# Designing a minibinder for a clostridial zinc-dependent phospholipase C family protein

Target: MPNISTHINFLRILKNKYFNELDINFLTLGSIAPNYYIIFNDMTKGCLSHFKEDSSKKCDLTKFKLNLSNKKLNYLEKSFAIGYYTHLWLDNYFDENIERLFISEYNIQYLEYHVIINENIKNYDLKLIVDFISQINIIDSSFTDFLPIKLNKSISIFNDFKYKCLNKNFSTACPIILNENDYIKFINRCSDVFLKEYNSESIIKLIR

Starting binder: MTLKEYANLSREEKVEVLEFIANRLKDWVSNLDEVDELLEMAEDAKKSDEGFDEFIKEFARLSII

The two are predicted to dock like this:
Amino acid sequence: MPNISTHINFLRILKNKYFNELDINFLTLGSIAPNYYIIFNDMTKGCLSHFKEDSSKKCDLTKFKLNLSNKKLNYLEKSFAIGYYTHLWLDNYFDENIERLFISEYNIQYLEYHVIINENIKNYDLKLIVDFISQINIIDSSFTDFLPIKLNKSISIFNDFKYKCLNKNFSTACPIILNENDYIKFINRCSDVFLKEYNSESIIKLIR
Amino acid sequence: MTLKEYANLSREEKVEVLEFIANRLKDWVSNLDEVDELLEMAEDAKKSDEGFDEFIKEFARLSII
Repeated sequence: MPNISTHINFLRILKNKYFNELDINFLTLGSIAPNYYIIFNDMTKGCLSHFKEDSSKKCDLTKFKLNLSNKKLNYLEKSFAIGYYTHLWLDNYFDENIERLFISEYNIQYLEYHVIINENIKNYDLKLIVDFISQINIIDSSFTDFLPIKLNKSISIFNDFKYKCLNKNFSTACPIILNENDYIKFINRCSDVFLKEYNSESIIKLIR
Repeated sequence: MTLKEYANLSREEKVEVLEFIANRLKDWVSNLDEVDELLEMAEDAKKSDEGFDEFIKEFARLSII
């Protein structure tokens, strides 16, 4: 599963190409909201927030769209819902395709790869998202919960993450070095694939 | 090291590298006790494949921060 920095980096790339008319604050909040329960070790509610049958399954994007199909969403709720969709989509695509970045025929388990990849990718993401995240200001919730998350708790996670990104010096040395250019190509490819699929199945039409 | 060099390490040596990575989570977590608990699992992780599987499962959960 991608970490918070990777979801924000993915959204940063998408926003520049397609989501200009949406509220950037709630779009960004939506992109990290599904991870709240997993971060606080509630794996049952983490599966519910990811629209998963269990932790070994994909996010059910069809069930997500159906959950919203009869709801009339305002501008901020729509922005949040689209951000939430980008999170679920990236979880599926990233987890299916990330091993292609690194030759994985070695004695390394899937979750072992995940740990190593996330450590490297966080260092790469942090350099790229600083200017983007500095523009995001979320003080309180502007709507009641309509997805299986706690909006006020998601705001707290985001604000803590933003503070740490802007105010802490991080060790840059990861003991296992992965290729940064290969990651940059991968995350840009994720955005290209997403935009191609998004235009053909328009989540906006389903949220209206 | 490279990913290939890491892959050729013994379980015990892999756990030592992963402990170094796990200590870096202290910059990101809200509750430092979670990292301390993860590091306590490292001893069982060195001893068996089952201990390693449990260690890496909890580590992967925390790594989404």

All structures are computed, and each swap's effect is inferred from a prediction rather than measured.

## Step 1: I21L + D27P

How do these swaps in binder helix 2 compare with the starting design, the first reference?

Result: Predicted binding is much weaker. L21 trades target P175 for I116, while P27 loses the backbone hydrogen bond to target K168 and packing against F170. Proline may distort the helix, though neither swap is tested alone.

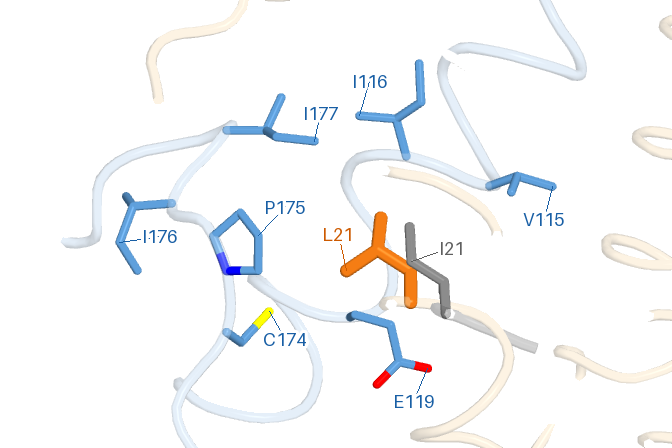
I21L near target I116, E119 and P175, with the old side chain gray, the new one orange and target residues blue. Each close-up shows one of several predicted models, with close polar atoms joined by dashes; the text counts only contacts that most of the models share.

## Step 2: A7P + R61L

What follows from proline in helix 1 and leucine in helix 4?

Result: The design ranks lower. P7 keeps target I108 but loses Y106. Leucine cannot reproduce R61's hydrogen bonds to target N41 and the backbone of I38 and I39. Either loss could contribute.

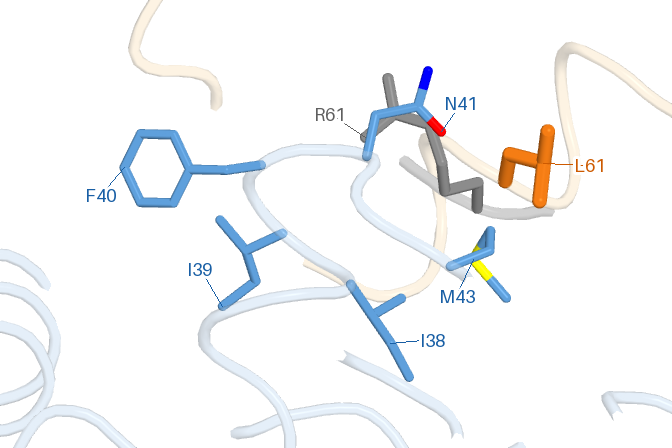
R61L beside target I38, I39, N41 and M43.

## Step 3: D27E + R61N

What if position 61 is polar and position 27 grows longer?

Result: Predicted binding is essentially unchanged. E27 still rests on target F170 but loses the bond to K168. N61 only grazes the target, suggesting that R61's hydrogen bonds are dispensable and do not alone explain step 2.

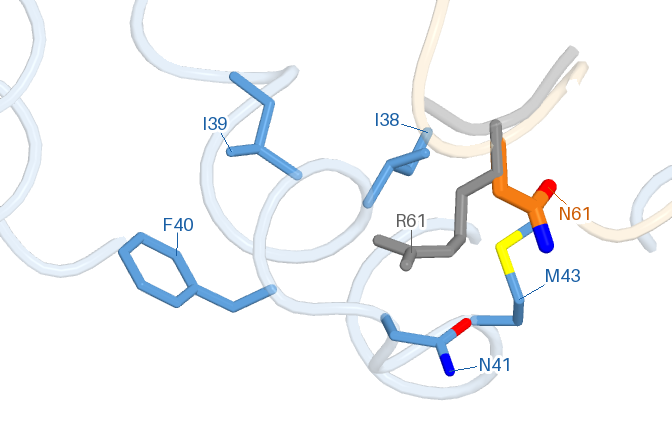
R61N beside target I38, N41 and M43.

## Step 4: V29T + A60S

How do two small hydroxyl-bearing side chains fare?

Result: The pair is predicted to be harmless. T29 brushes target K164 as valine did, and S60 retains contact with target L111, probably because both stay close to their predecessors in size.

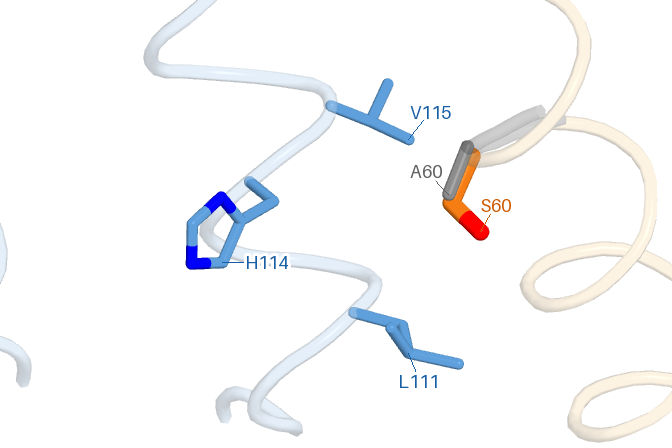
A60S near target L111, H114 and V115.

## Step 5: M1E + D27N

What happens when an acid is added at the binder's N-terminus and removed at 27?

Result: The ranking hardly moves. E1 loses the backbone bonds to target P175 and I177, and N27 leaves F170. New contacts, binder L3 with target I177 and binder S63 with target N118, may compensate.

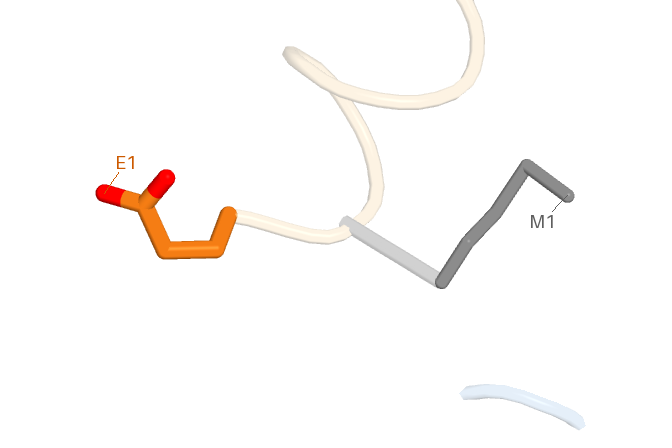
M1E, with the old binder overlaid on the new pose and no target residue near enough to draw.

## Step 6: R24Y + R61L

What does replacing both arginines do?

Result: Predicted binding is reduced. Y24 lies against target T172 and A173 but lacks R24's salt bridge to E119 and hydrogen bond to N123. L61 again forfeits its polar contacts, so the cost cannot be assigned to one swap.

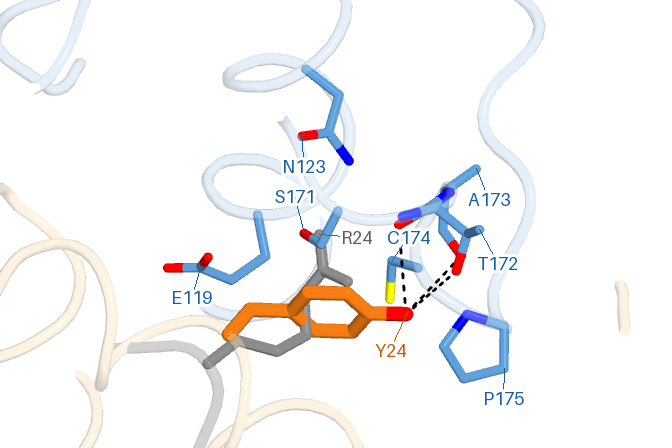
R24Y among target E119, N123, T172 and A173.

## Step 7: K14R + D27E

How do two charge-preserving swaps in helix 2 perform?

Result: Predicted binding is stronger, and this becomes the reference. Like lysine, R14 bonds to the backbone of target N107 and pairs with E112, while E27 packs against target K168. Arginine's broad charged group may bridge its partners better, but the contacts show no clear cause.

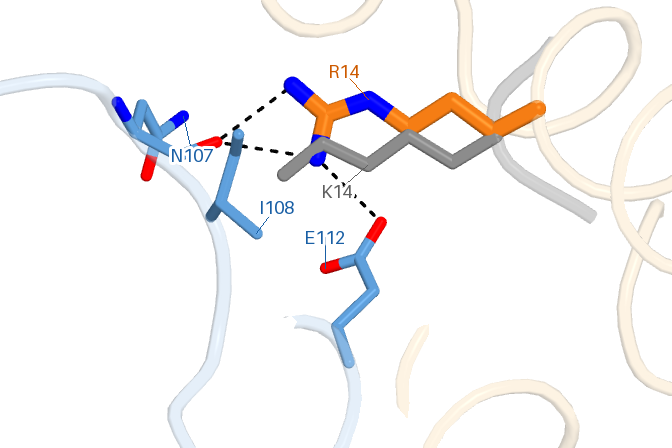
K14R beside target N107, I108 and E112.

## Step 8: R24L + S63Y

What comes of leucine at 24 and an aromatic ring at 63?

Result: The pair is expected to hurt. L24 touches target E119 without pairing with its charge and loses the bonds to the T172 and A173 backbone. Y63 exchanges a hydrogen bond to target N118 for one to E119 and adds packing, apparently without making up the loss.

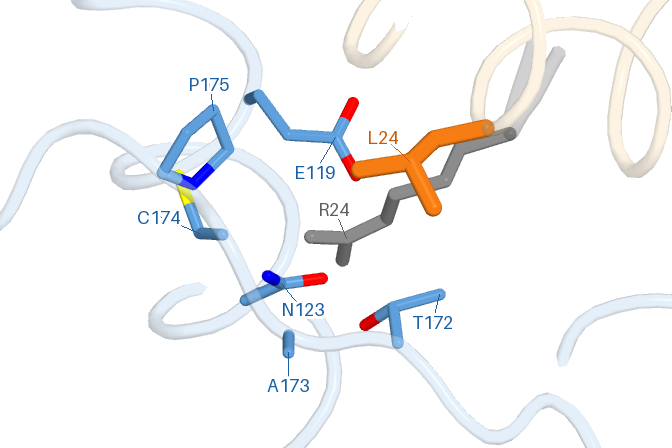
R24L among target E119, T172 and A173.

## Step 9: V29Q + A60N

How do amides fare at 29 and 60?

Result: The design ranks far lower. Q29 loses the reference's backbone bond to target K164. N60 bonds to the backbone of target L111 in place of packing against it, and binder M1's contacts rearrange. Given step 4, added bulk is a likelier problem than polarity.

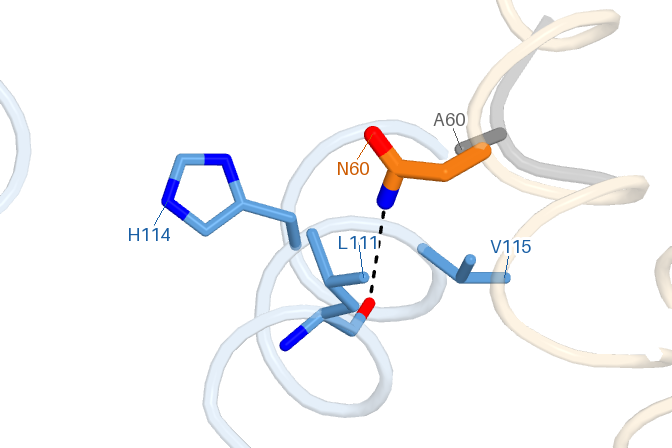
A60N near target L111, H114 and V115.

## Step 10: K4N + R24N

What if asparagine replaces two basic residues?

Result: Predicted binding holds about level. N4 still meets target Y106, and N24 replaces the salt bridge to target E119 with a hydrogen bond. An uncharged polar partner for E119 may be enough.

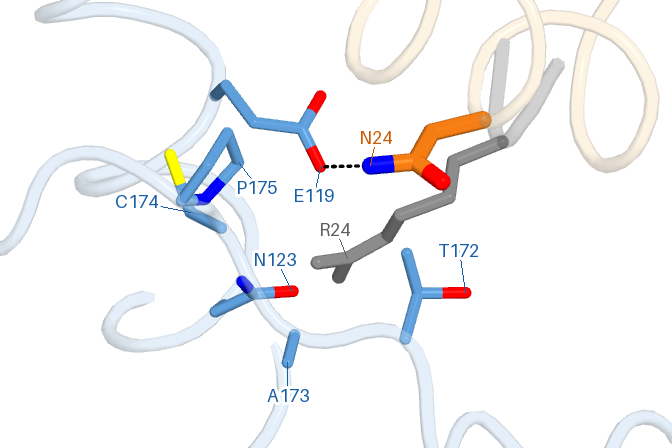
R24N near target E119 and T172.

## Step 11: A7M + R24Y

How does tyrosine at 24 do alongside methionine at 7?

Result: The combination is predicted to be harmful. M7 keeps target Y106 and I108, though binder R14 loses its bond to target N107. Y24 holds the target's T172–C174 loop but abandons E119, as in step 6.

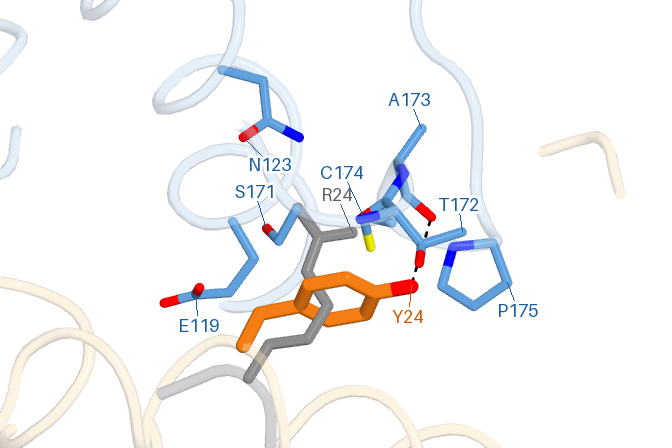
R24Y near target E119, T172, A173 and C174.

## Step 12: E27D + E43K

What follows from restoring D27 and reversing a charge in helix 3?

Result: Predicted binding is improved, and both swaps enter the reference. The contacts do not explain it: D27 gives up packing on target K168, and binder position 43 has no lasting target contact before or after. An effect on the binder's fold or overall charge is possible.

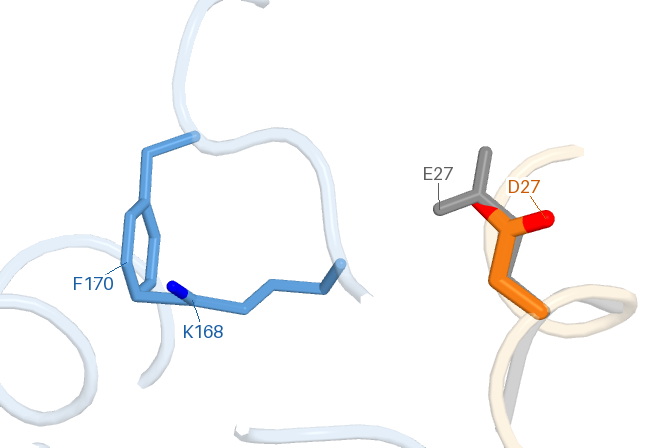
E27D near target K168 and F170.

## Step 13: M1W + I65E

What happens when both ends of the binder change?

Result: Predicted binding is weaker. W1 keeps the backbone bonds to target P175 and I177 but shifts its packing from I176 to P175. E65 settles against target I39, which isoleucine only skimmed. A charge beside that nonpolar residue may be costly, as may tryptophan's bulk.

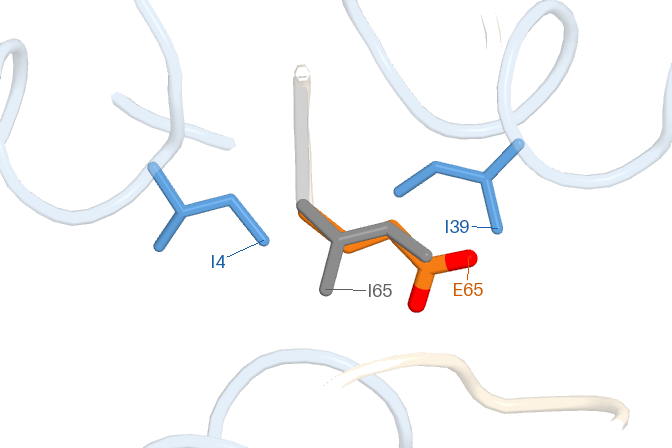
I65E beside target I4 and I39.

## Step 14: R14P + F52L

What is the effect of changing two binder residues that meet target E112?

Result: Predicted binding is sharply reduced. P14 loses the salt bridge to target E112 and the bond to N107, and may disrupt helix 2. The smaller L52 loses target Q109 and hardly reaches E112, so this patch probably suffers from both sides.

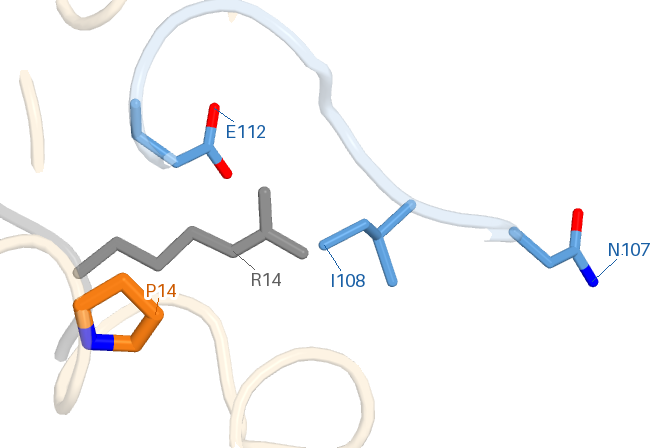
R14P beside target N107, I108 and E112.

## Step 15: F20Y + F59I

How does the design respond to replacing two phenylalanines?

Result: It ranks about the same. Y20 still covers target P175 and I59 still meets target V115, suggesting that these nonpolar contacts accept more than one shape.

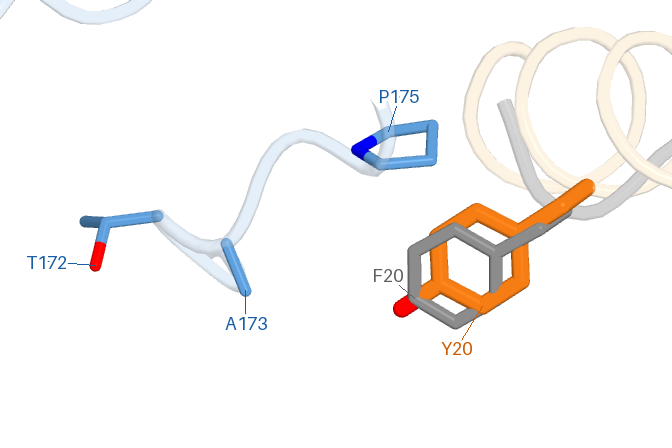
F20Y near target T172, A173 and P175.

## Step 16: R24L + I65V

What does leucine at 24 do when paired with a smaller final residue?

Result: The design ranks lower. V65 gains a backbone bond to target K122, but L24 loses the polar links to target E119, N123 and A173. The echo of step 8 points toward L24.

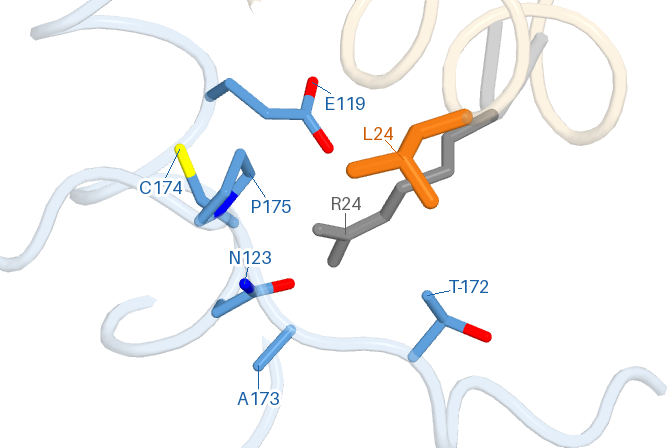
R24L among target E119, N123, T172 and A173.

## Step 17: S30P + E34M

What about nonpolar residues in helix 3 and the loop before it?

Result: The pair is expected to help and joins the reference. Binder S30 and E34 hardly reached the target, whereas P30 packs against target I39 and F40, and M34 against F40. Covering this hydrophobic patch plausibly explains the gain, though each swap's share is unknown.

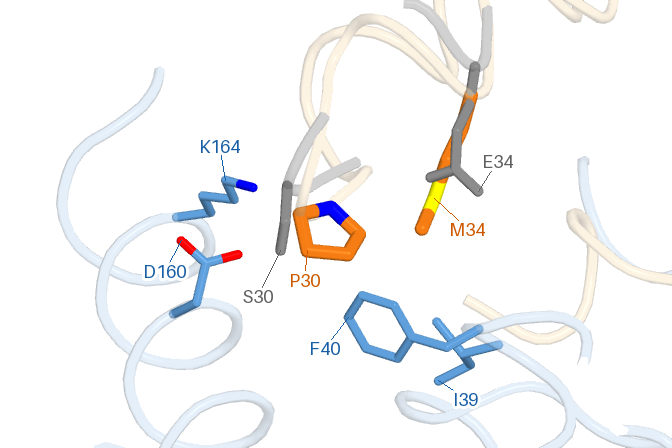
S30P and E34M near target I39, F40, D160 and K164.

## The final design

The step 17 design is the overall best. It carries K14R, S30P, E34M and E43K and ranks far above the start, with a confidently predicted interface.

Final binder: MTLKEYANLSREERVEVLEFIANRLKDWVPNLDMVDELLEMAKDAKKSDEGFDEFIKEFARLSII

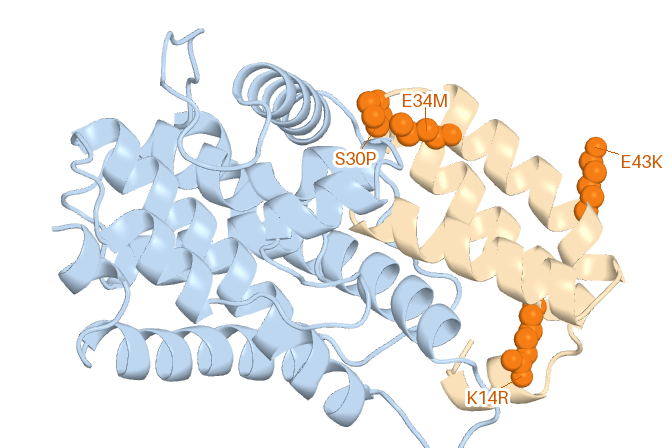
The final complex, with the target pale blue, the binder pale orange and side chains that differ from the start as orange spheres.

## What this target wants from a binder

The predictions favor polar partners for two target acids: arginine at binder position 14 for E112, and arginine or asparagine at 24 for E119. They also favor nonpolar cover for target I39 and F40 from binder P30 and M34, and small residues at 29 and 60.

Binder W28 lies among target L126, F161 and F170, L3 and Y6 meet target I116 and I176, I56 meets target L111, and I64 meets target I38 and I39. These large hydrophobic residues carry much of the modelled interface but are never varied. Binder F52 supports the target's E112 patch, while positions 20 and 59 accept other ring or nonpolar side chains.

With the caveat that every swap comes paired, the predictions argue against proline within helices 1 and 2, leucine or tyrosine at 24, leucine at 61, larger amides at 29 and 60, and tryptophan at 1 combined with glutamate at 65.